# Editing a minibinder against a Pleurocapsa response regulator

The target, a response regulator from Pleurocapsa sp. PCC 7319: MINSILVVEDNEELQLLYKLVLELAGYQVATVNNEINILDFVEKIRPQLILMDTMMSGINGLQISRKIKENFDNRSLPVLLVSAINGIKDRQLADSKADSIIYKPFNPNDLTSQVKKLISH

The starting design, a 92-residue minibinder: MSAEEILERSLRRVREFLDENEEDAREMKEAFDEFEERLERRRRRRRRRGGRREELEDVKEAFVELLFFVAQGPGTKRLLRLLIEDIEEILR

Modelled complex:
């Protein structure tokens, strides 16, 4: 079984980097860079995990996480947020309904370990 | 070029970028010094134990760590693109 991950990131270089790291770890990866397509991609791809960068220009990753979780079919779909350490407050994080968050700076093993933990749970 | 030679070129590119942008990248330059020292010690230890297959995987691992380091620094978008091209050559 191939585990698929949806990466939501508008920075092209970070998008390529996350894709590279996750593919080297054995995951199939799809990417999206704007809000309009994200919900459609979730339905089309039915990923096993969503990696969501909260620091995207013009896109509120916290609100998108909440919208994804408001759909009953997606309530068990893991959402892992990526943020700067001072980028969000505890209440904002709780309201997003995201399953976990990883704070920059992190190394590749931090990312792949969190992904493995969330997918296997 | 060998995977190790590509990695060494990429480390040199990062050093040159940091030297050219010292005023704006002082903290990153200090962190890169520590990164390079840690990387060198780890690679020396693994060479003593490992064979050729493990050497290539060690270079890939080191390169991915370098990419993450650069990606999280200020003003490094163009440098990161160059390094991504380098690792794509290794993976070919």
């Amino acid at each position: 079984m191939i585990n698929s991950i949806l990466v939501v990131e508008d920075n092209e270089e970070l998008q390529l980097l996350y894709k590279l790291v996750l593919e080297l770890a054995g995951y199939q990866v799809a990417t999206v860079n704007n809000e309009i397509n994200i919900l459609d991609f979730v339905e089309k791809i039915r990923p096993q995990l969503i990696l969501m960068d909260t620091m995207m220009s013009g896109i509120n990753g916290l609100q998108i996480s909440r919208k994804i979780k408001e759909n009953f079919d997606n309530r068990s779909l893991p959402v892992l947020l990526v943020s700067a350490i001072n980028g969000i407050k505890d209440r904002q994080l709780a309201d997003s309904k995201a399953d976990s968050i990883i704070y920059k700076p992190f190394n590749p093993n931090d990312l792949t370990s969190q992904v493995k933990k969330l997918i296997s749970h | 070029m060998s995977a190790e030679e590509i990695l060494e070129r990429s480390l040199r590119r990062v050093r040159e970028f940091l030297d050219e942008n010292e005023e704006d990248a002082r903290e990153m330059k200090e962190a890169f010094d520590e990164f390079e020292e840690r990387l060198e010690r780890r690679r020396r230890r693994r060479r003593r134990r490992g064979g050729r297959r493990e050497e290539l995987e060690d270079v890939k691992e080191a390169f991915v760590e370098l990419l993450f380091f650069v990606a999280q620094g200020p003003g490094t978008k163009r440098l990161l693109r160059l390094l991504i091209e380098d690792i794509e050559e290794i993976l070919r």

The target site combines a helix, running from acidic E12 and E13 to hydrophobic L16, L17, L20 and V21, with a neighbouring stretch from K104 to P108. The binder meets it with helix 2 (including V64, L67 and F68), a loop (Q72) and helix 3 (including K77, L80, R81 and I84). All structures here are computer models, and the outcomes drawn from them are predictions, not measurements.

Each trial edits the working design, the best binder so far, and is compared with it.

## Helix 2, the loop and position 84

Trial 1. What do V64A and F68M do in helix 2?

Result: The pair is predicted to be tolerated, and the working design stays unchanged. A64 still touches the target's P108. M68 keeps the phenylalanine's contacts with the target's L17, F106, N107 and P108, but loses V21. Flexible methionine may cover much of the same surface as the ring.

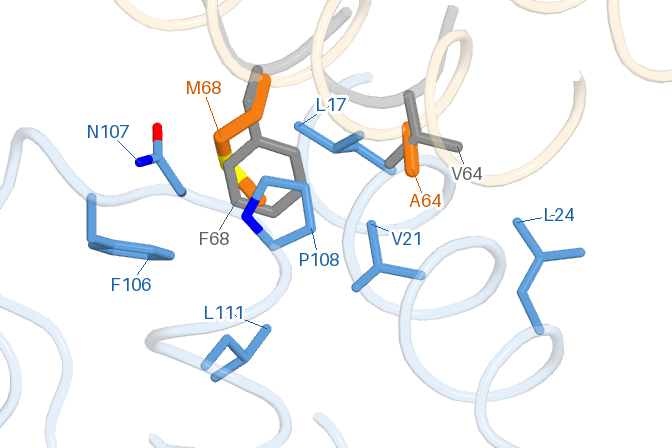
Binder edits F68M and V64A near the target's L17, V21, F106 and P108, with old side chains gray, new ones orange and target residues blue. The close-ups each come from a single predicted structure, whose polar contacts are dashed; only those that persist from model to model count as bonds in the text.

Trial 2. What about Q72F in the loop, with I84L in helix 3?

Result: These are predicted to be strongly advantageous, and both enter the working design. Q72 touches the target's P105 and hydrogen-bonds to the F106 backbone; F72 trades that bond for packing across K104, P105 and F106. L84 keeps the target's L16 and adds E13. Broader nonpolar contact may explain the gain, though this trial cannot divide the credit.

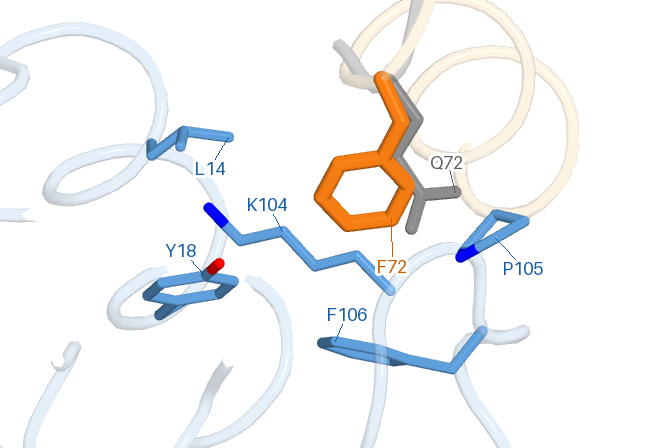
Q72F beside the target's K104, P105 and F106.

Trial 3. How does F72M fare in the loop?

Result: The edit is predicted to be severely damaging. Methionine reaches the same target residues, K104, P105 and F106, so the contacts alone do not explain the loss. A flat, rigid ring may fit this surface more closely.

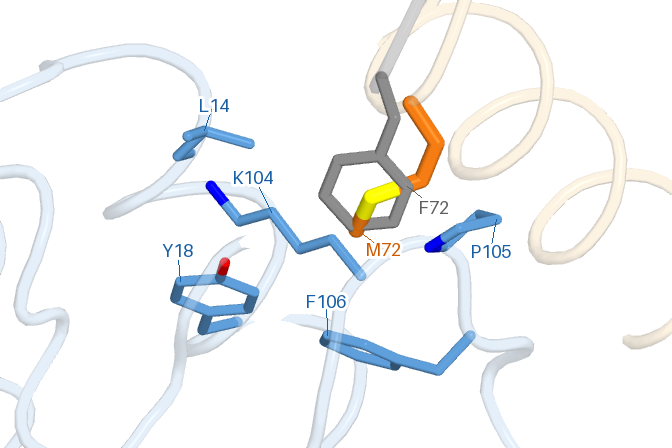
F72M with the target's L14, Y18, K104, P105 and F106.

## Facing the target's E13 and L17

Trial 4. What follows from L80K in helix 3?

Result: A heavily damaging effect is predicted. L80 rests against the target's E13, whereas K80 only grazes it and forms no salt bridge, despite the opposite charge. The binder's V64 gains contact with the target's L20, but leucine's nonpolar packing seems to matter more.

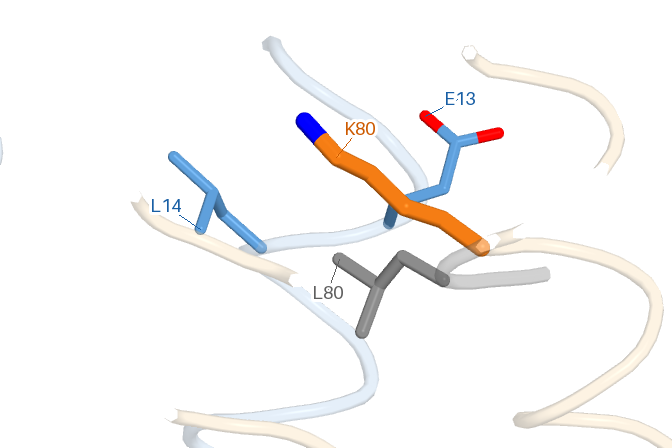
L80K near the target's E13 and L14.

Trial 5. What happens with F68W and A71R in helix 2?

Result: Together they are predicted to be severely damaging. F68 spans the target's hydrophobic patch and A71 lightly brushes its L14 and L17; after the edits, the complex cannot be modelled reliably. A larger ring or a long charged side chain could disrupt this area, and either may be responsible.

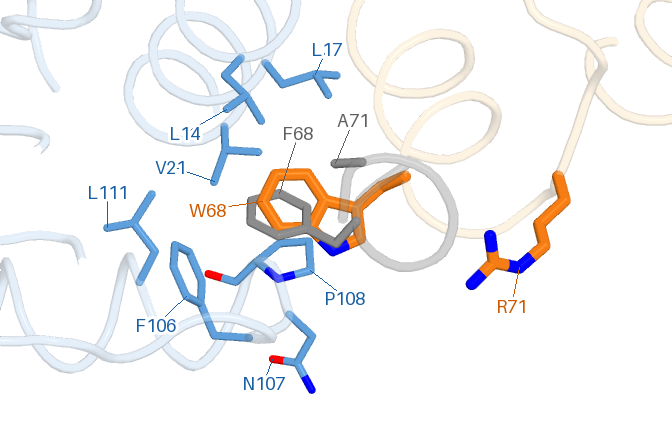
F68W and A71R with the target's L14, L17, V21 and F106.

Trial 6. How does F68L compare?

Result: It is predicted to be very damaging. L68 retains the target's L17, N107 and P108 but loses V21 and F106. Since methionine keeps F106, short, branched leucine may lack the necessary reach.

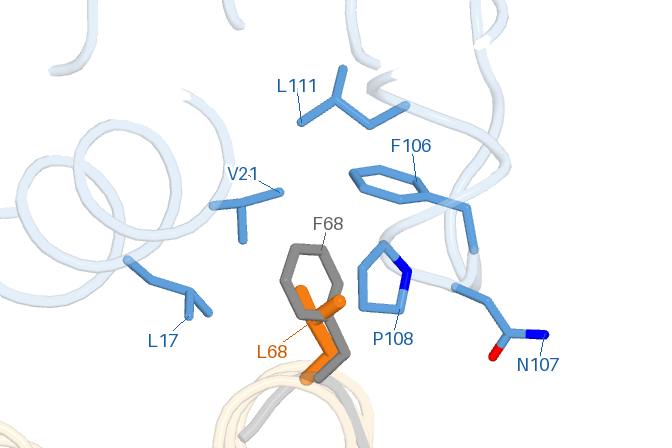
F68L among the target's L17, V21, F106 and P108.

Trial 7. What is the effect of L67K in helix 2?

Result: The prediction is strongly damaging. L67 lies against the target's L17, while the lysine variant has no dependable placement on the target. Putting a charge against leucines is a plausible cause.

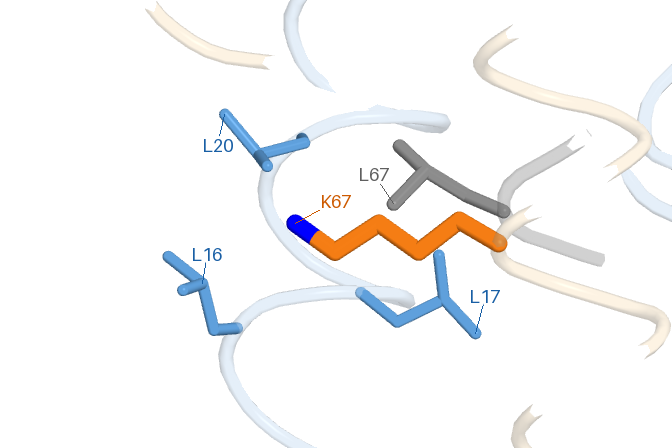
L67K beside the target's L16, L17 and L20.

Trial 8. And F68Y?

Result: This edit is predicted to be severely damaging. The model no longer settles on a trustworthy arrangement, so the new contacts are unknown. Tyrosine adds only a hydroxyl, which may be hard to accommodate where F68 meets the target's L17, V21 and F106.

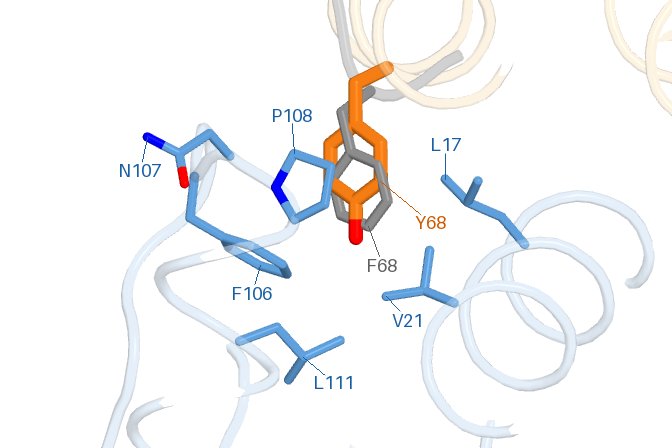
F68Y with the target's L17, V21, F106 and P108.

## Helix 3 and position 69

Trial 9. What do K77Q and L84R do in helix 3?

Result: The combination is predicted to be highly damaging. Q77 loses lysine's contact with the target's E13. R84 forms salt bridges with the target's E12 and E13 but leaves L16. Elsewhere, the binder's R81 loses its bridge to E12 and I87 leaves L20, while its K60 meets L24 and its F63 and V64 meet L20. The binder appears to shift, and new salt bridges do not compensate.

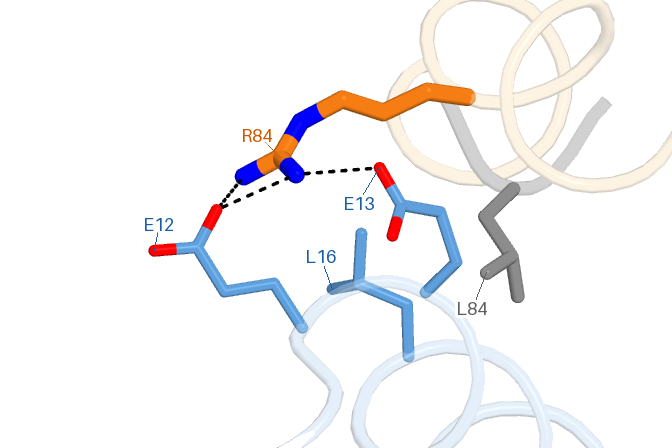
L84R near the target's E12, E13 and L16, with the old binder laid onto the new pose.

Trial 10. What about K77H with L91N, at opposite ends of helix 3?

Result: The pair is predicted to be damaging. H77 only skims the target's E13, which lysine lies against. L91 lightly touches the target's L20 and L24, and polar N91 keeps just the faint L20 contact. Either weakened end could contribute.

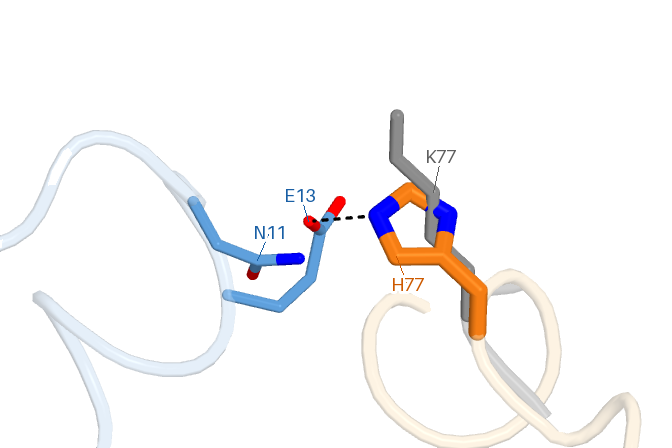
K77H beside the target's N11 and E13.

Trial 11. What comes of F69L in helix 2?

Result: The edit is predicted to be advantageous and joins the working design. Neither side chain at 69 makes lasting contact with the target, but the binder's K77 gains a salt bridge to the target's E13. The effect is presumably indirect, perhaps through how the binder's helices sit together.

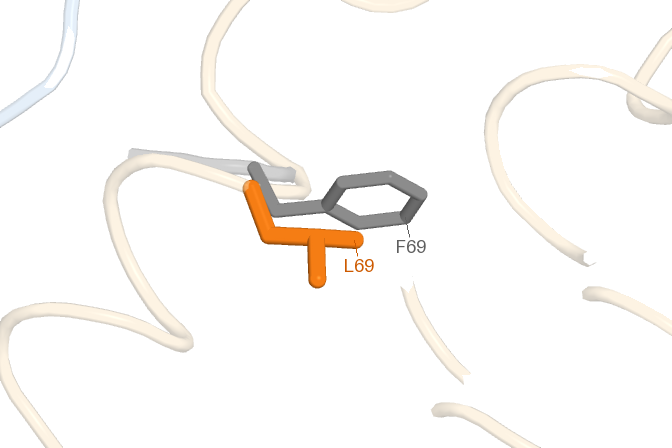
F69L, with no target residue close enough to be drawn.

Trial 12. How does L80E fare?

Result: It is predicted to be strongly damaging. E80 still touches the target's E13, placing like charges together. The binder's K77 loses E13 altogether and its F72 loses a contact with the target's L14, though its E65 gains P108. Repulsion may contribute, but lysine is also damaging here, suggesting a need for nonpolar packing.

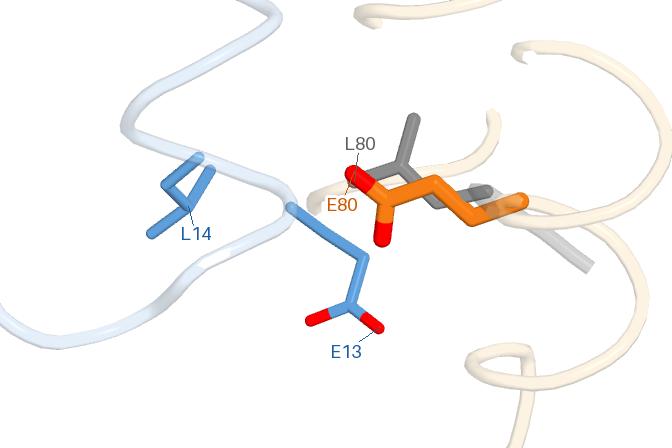
L80E next to the target's E13 and L14.

Trial 13. What does L91A do at the end of helix 3?

Result: A damaging effect is predicted. Alanine gives up leucine's light touch on the target's L20 and L24. Even this marginal contact may be useful, or leucine may support the binder's own fold.

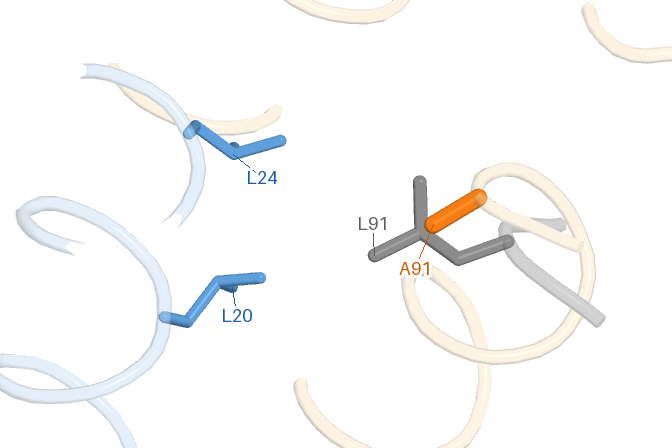
L91A near the target's L20 and L24.

## The hydrophobic patch and its flanks

Trial 14. What is the effect of V64L in helix 2?

Result: It is predicted to be tolerated, with no clear gain, so valine stays. L64 keeps the target's P108 and reaches L24, while the binder's K77 loses its bridge to the target's E13. With alanine also accepted in trial 1, this position seems permissive about size.

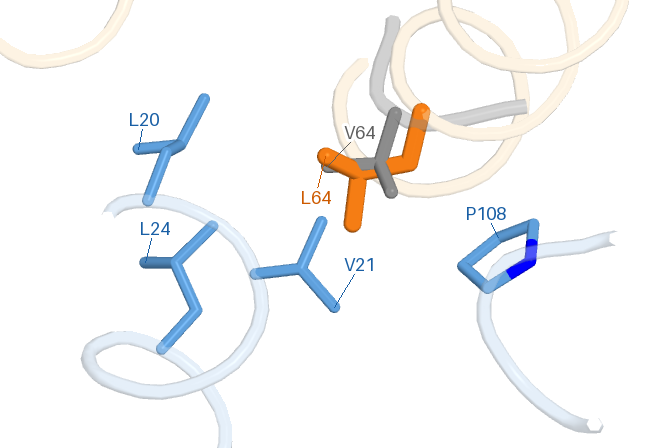
V64L with the target's L20, V21, L24 and P108.

Trial 15. What happens when F68Y is paired with L84F?

Result: The two are predicted to be severely damaging. Y68 keeps all of phenylalanine's partners, and F84 trades the target's E13 for L17 and L20 while keeping L16. The binder's L91 settles against the target's L24, but F72 loses the target's F106 and K77 loses its salt bridge. F68Y is already very damaging alone, so the effect of L84F remains unclear.

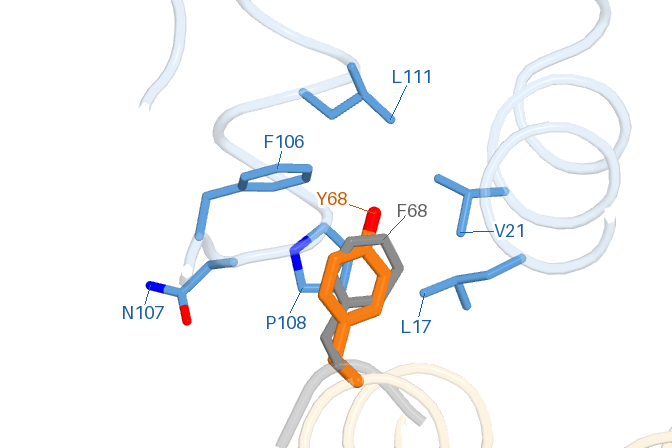
F68Y among the target's L17, V21, F106, N107 and P108.

Trial 16. How do F68N and K77R fare together?

Result: They are predicted to be heavily damaging. Small, polar N68 touches the target's N107 and P108 but abandons L17, V21 and F106. R77 preserves the contact and salt bridge with the target's E13, which points to lost hydrophobic coverage at 68 as the likely cause.

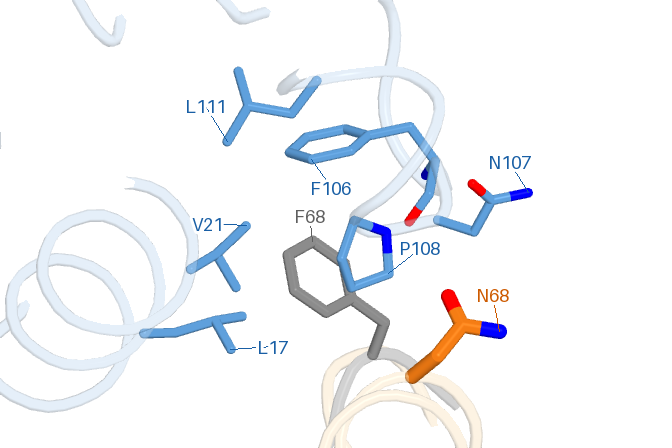
F68N with the target's L17, V21, F106, N107 and P108.

Trial 17. And K77R alone?

Result: This is predicted to be tolerated, and the working design keeps lysine. Arginine lies against the target's E13 and forms the same salt bridge, so either long, positive side chain seems suitable. That supports attributing the previous loss to F68N.

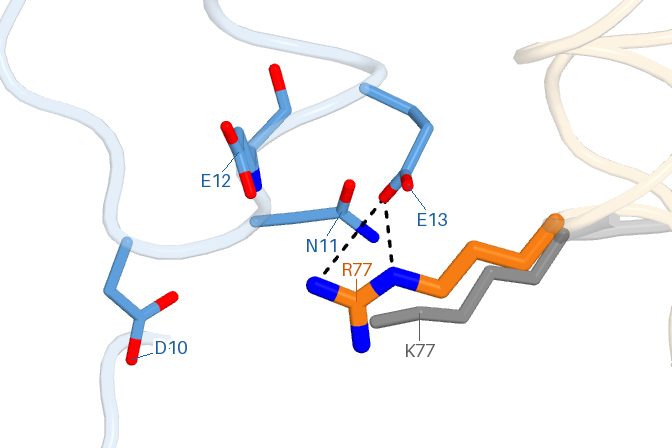
K77R near the target's D10, N11, E12 and E13.

Trial 18. What follows from L67F in helix 2?

Result: The edit is predicted to be very damaging. F67 still meets the target's L17, while the binder's K77 loses its packing against the target's E13. The contacts explain little, although the ring may be too bulky here.

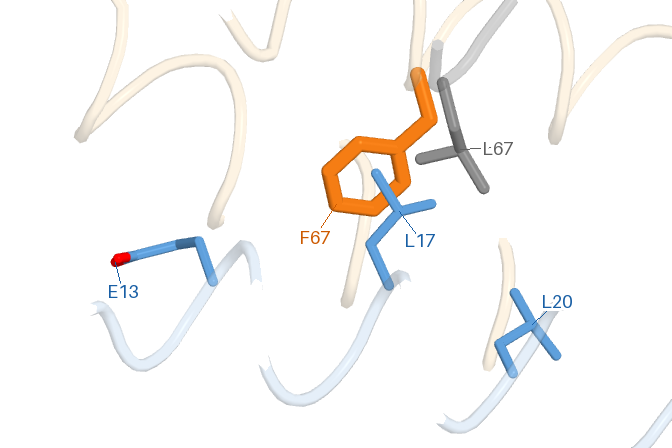
L67F beside the target's E13, L17 and L20.

Trial 19. What do F68M and F72Q do together?

Result: The pair is predicted to be damaging and is not kept. M68 again loses the target's V21. Q72 recovers its hydrogen bond to the target's F106 backbone and still touches P105, but gives up the ring's packing against L14, K104 and F106. Since F68M is tolerated in trial 1, losing F72 is the likelier cause.

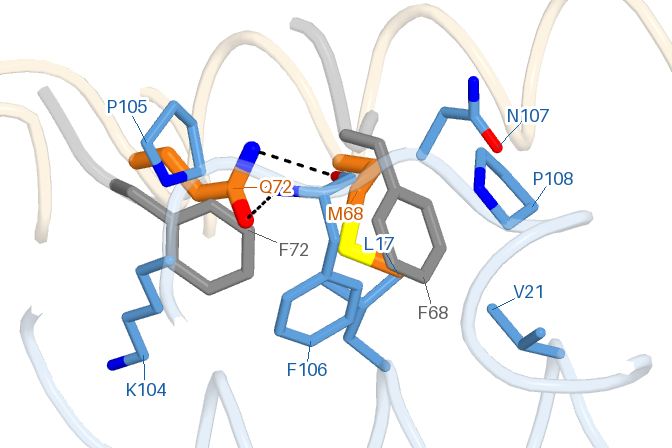
F68M and F72Q with the target's L17, V21 and K104 through P108.

## The whole interface

The best design carries Q72F, I84L and F69L. It is predicted to be strongly advantageous over the start, and its interface is modelled with confidence.

Its sequence: MSAEEILERSLRRVREFLDENEEDAREMKEAFDEFEERLERRRRRRRRRGGRREELEDVKEAFVELLFLVAFGPGTKRLLRLLLEDIEEILR

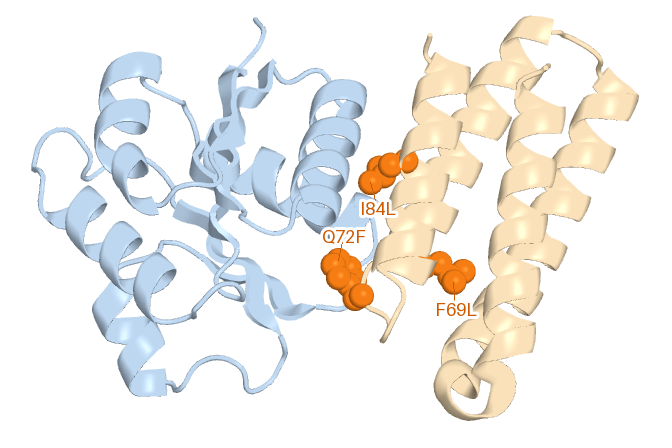
The final complex, with the target pale blue, the binder pale orange and side chains that differ from the start as orange spheres.

The predictions favor a hydrophobic centre built on two binder phenylalanines: F68 across the target's L17, V21, F106, N107 and P108, and F72 across its L14 and K104 to F106. Methionine appears acceptable at 68 but not at 72. Around them, they favor leucine at binder positions 67, 80 and 91, and at 69 away from the interface. The binder's L84 and I87 cover the target's L16 and L20, while position 64 accepts nonpolar side chains of several sizes.

At the acidic end, the models favor lysine or arginine at binder position 77 against the target's E13, alongside R81, which bridges to E12 and E13 and is never itself edited. They argue against charge at 67 or 80, phenylalanine at 67, and leucine, tyrosine or asparagine at 68. Against this target, side-chain fit appears to count for more than simply adding bulk or salt bridges.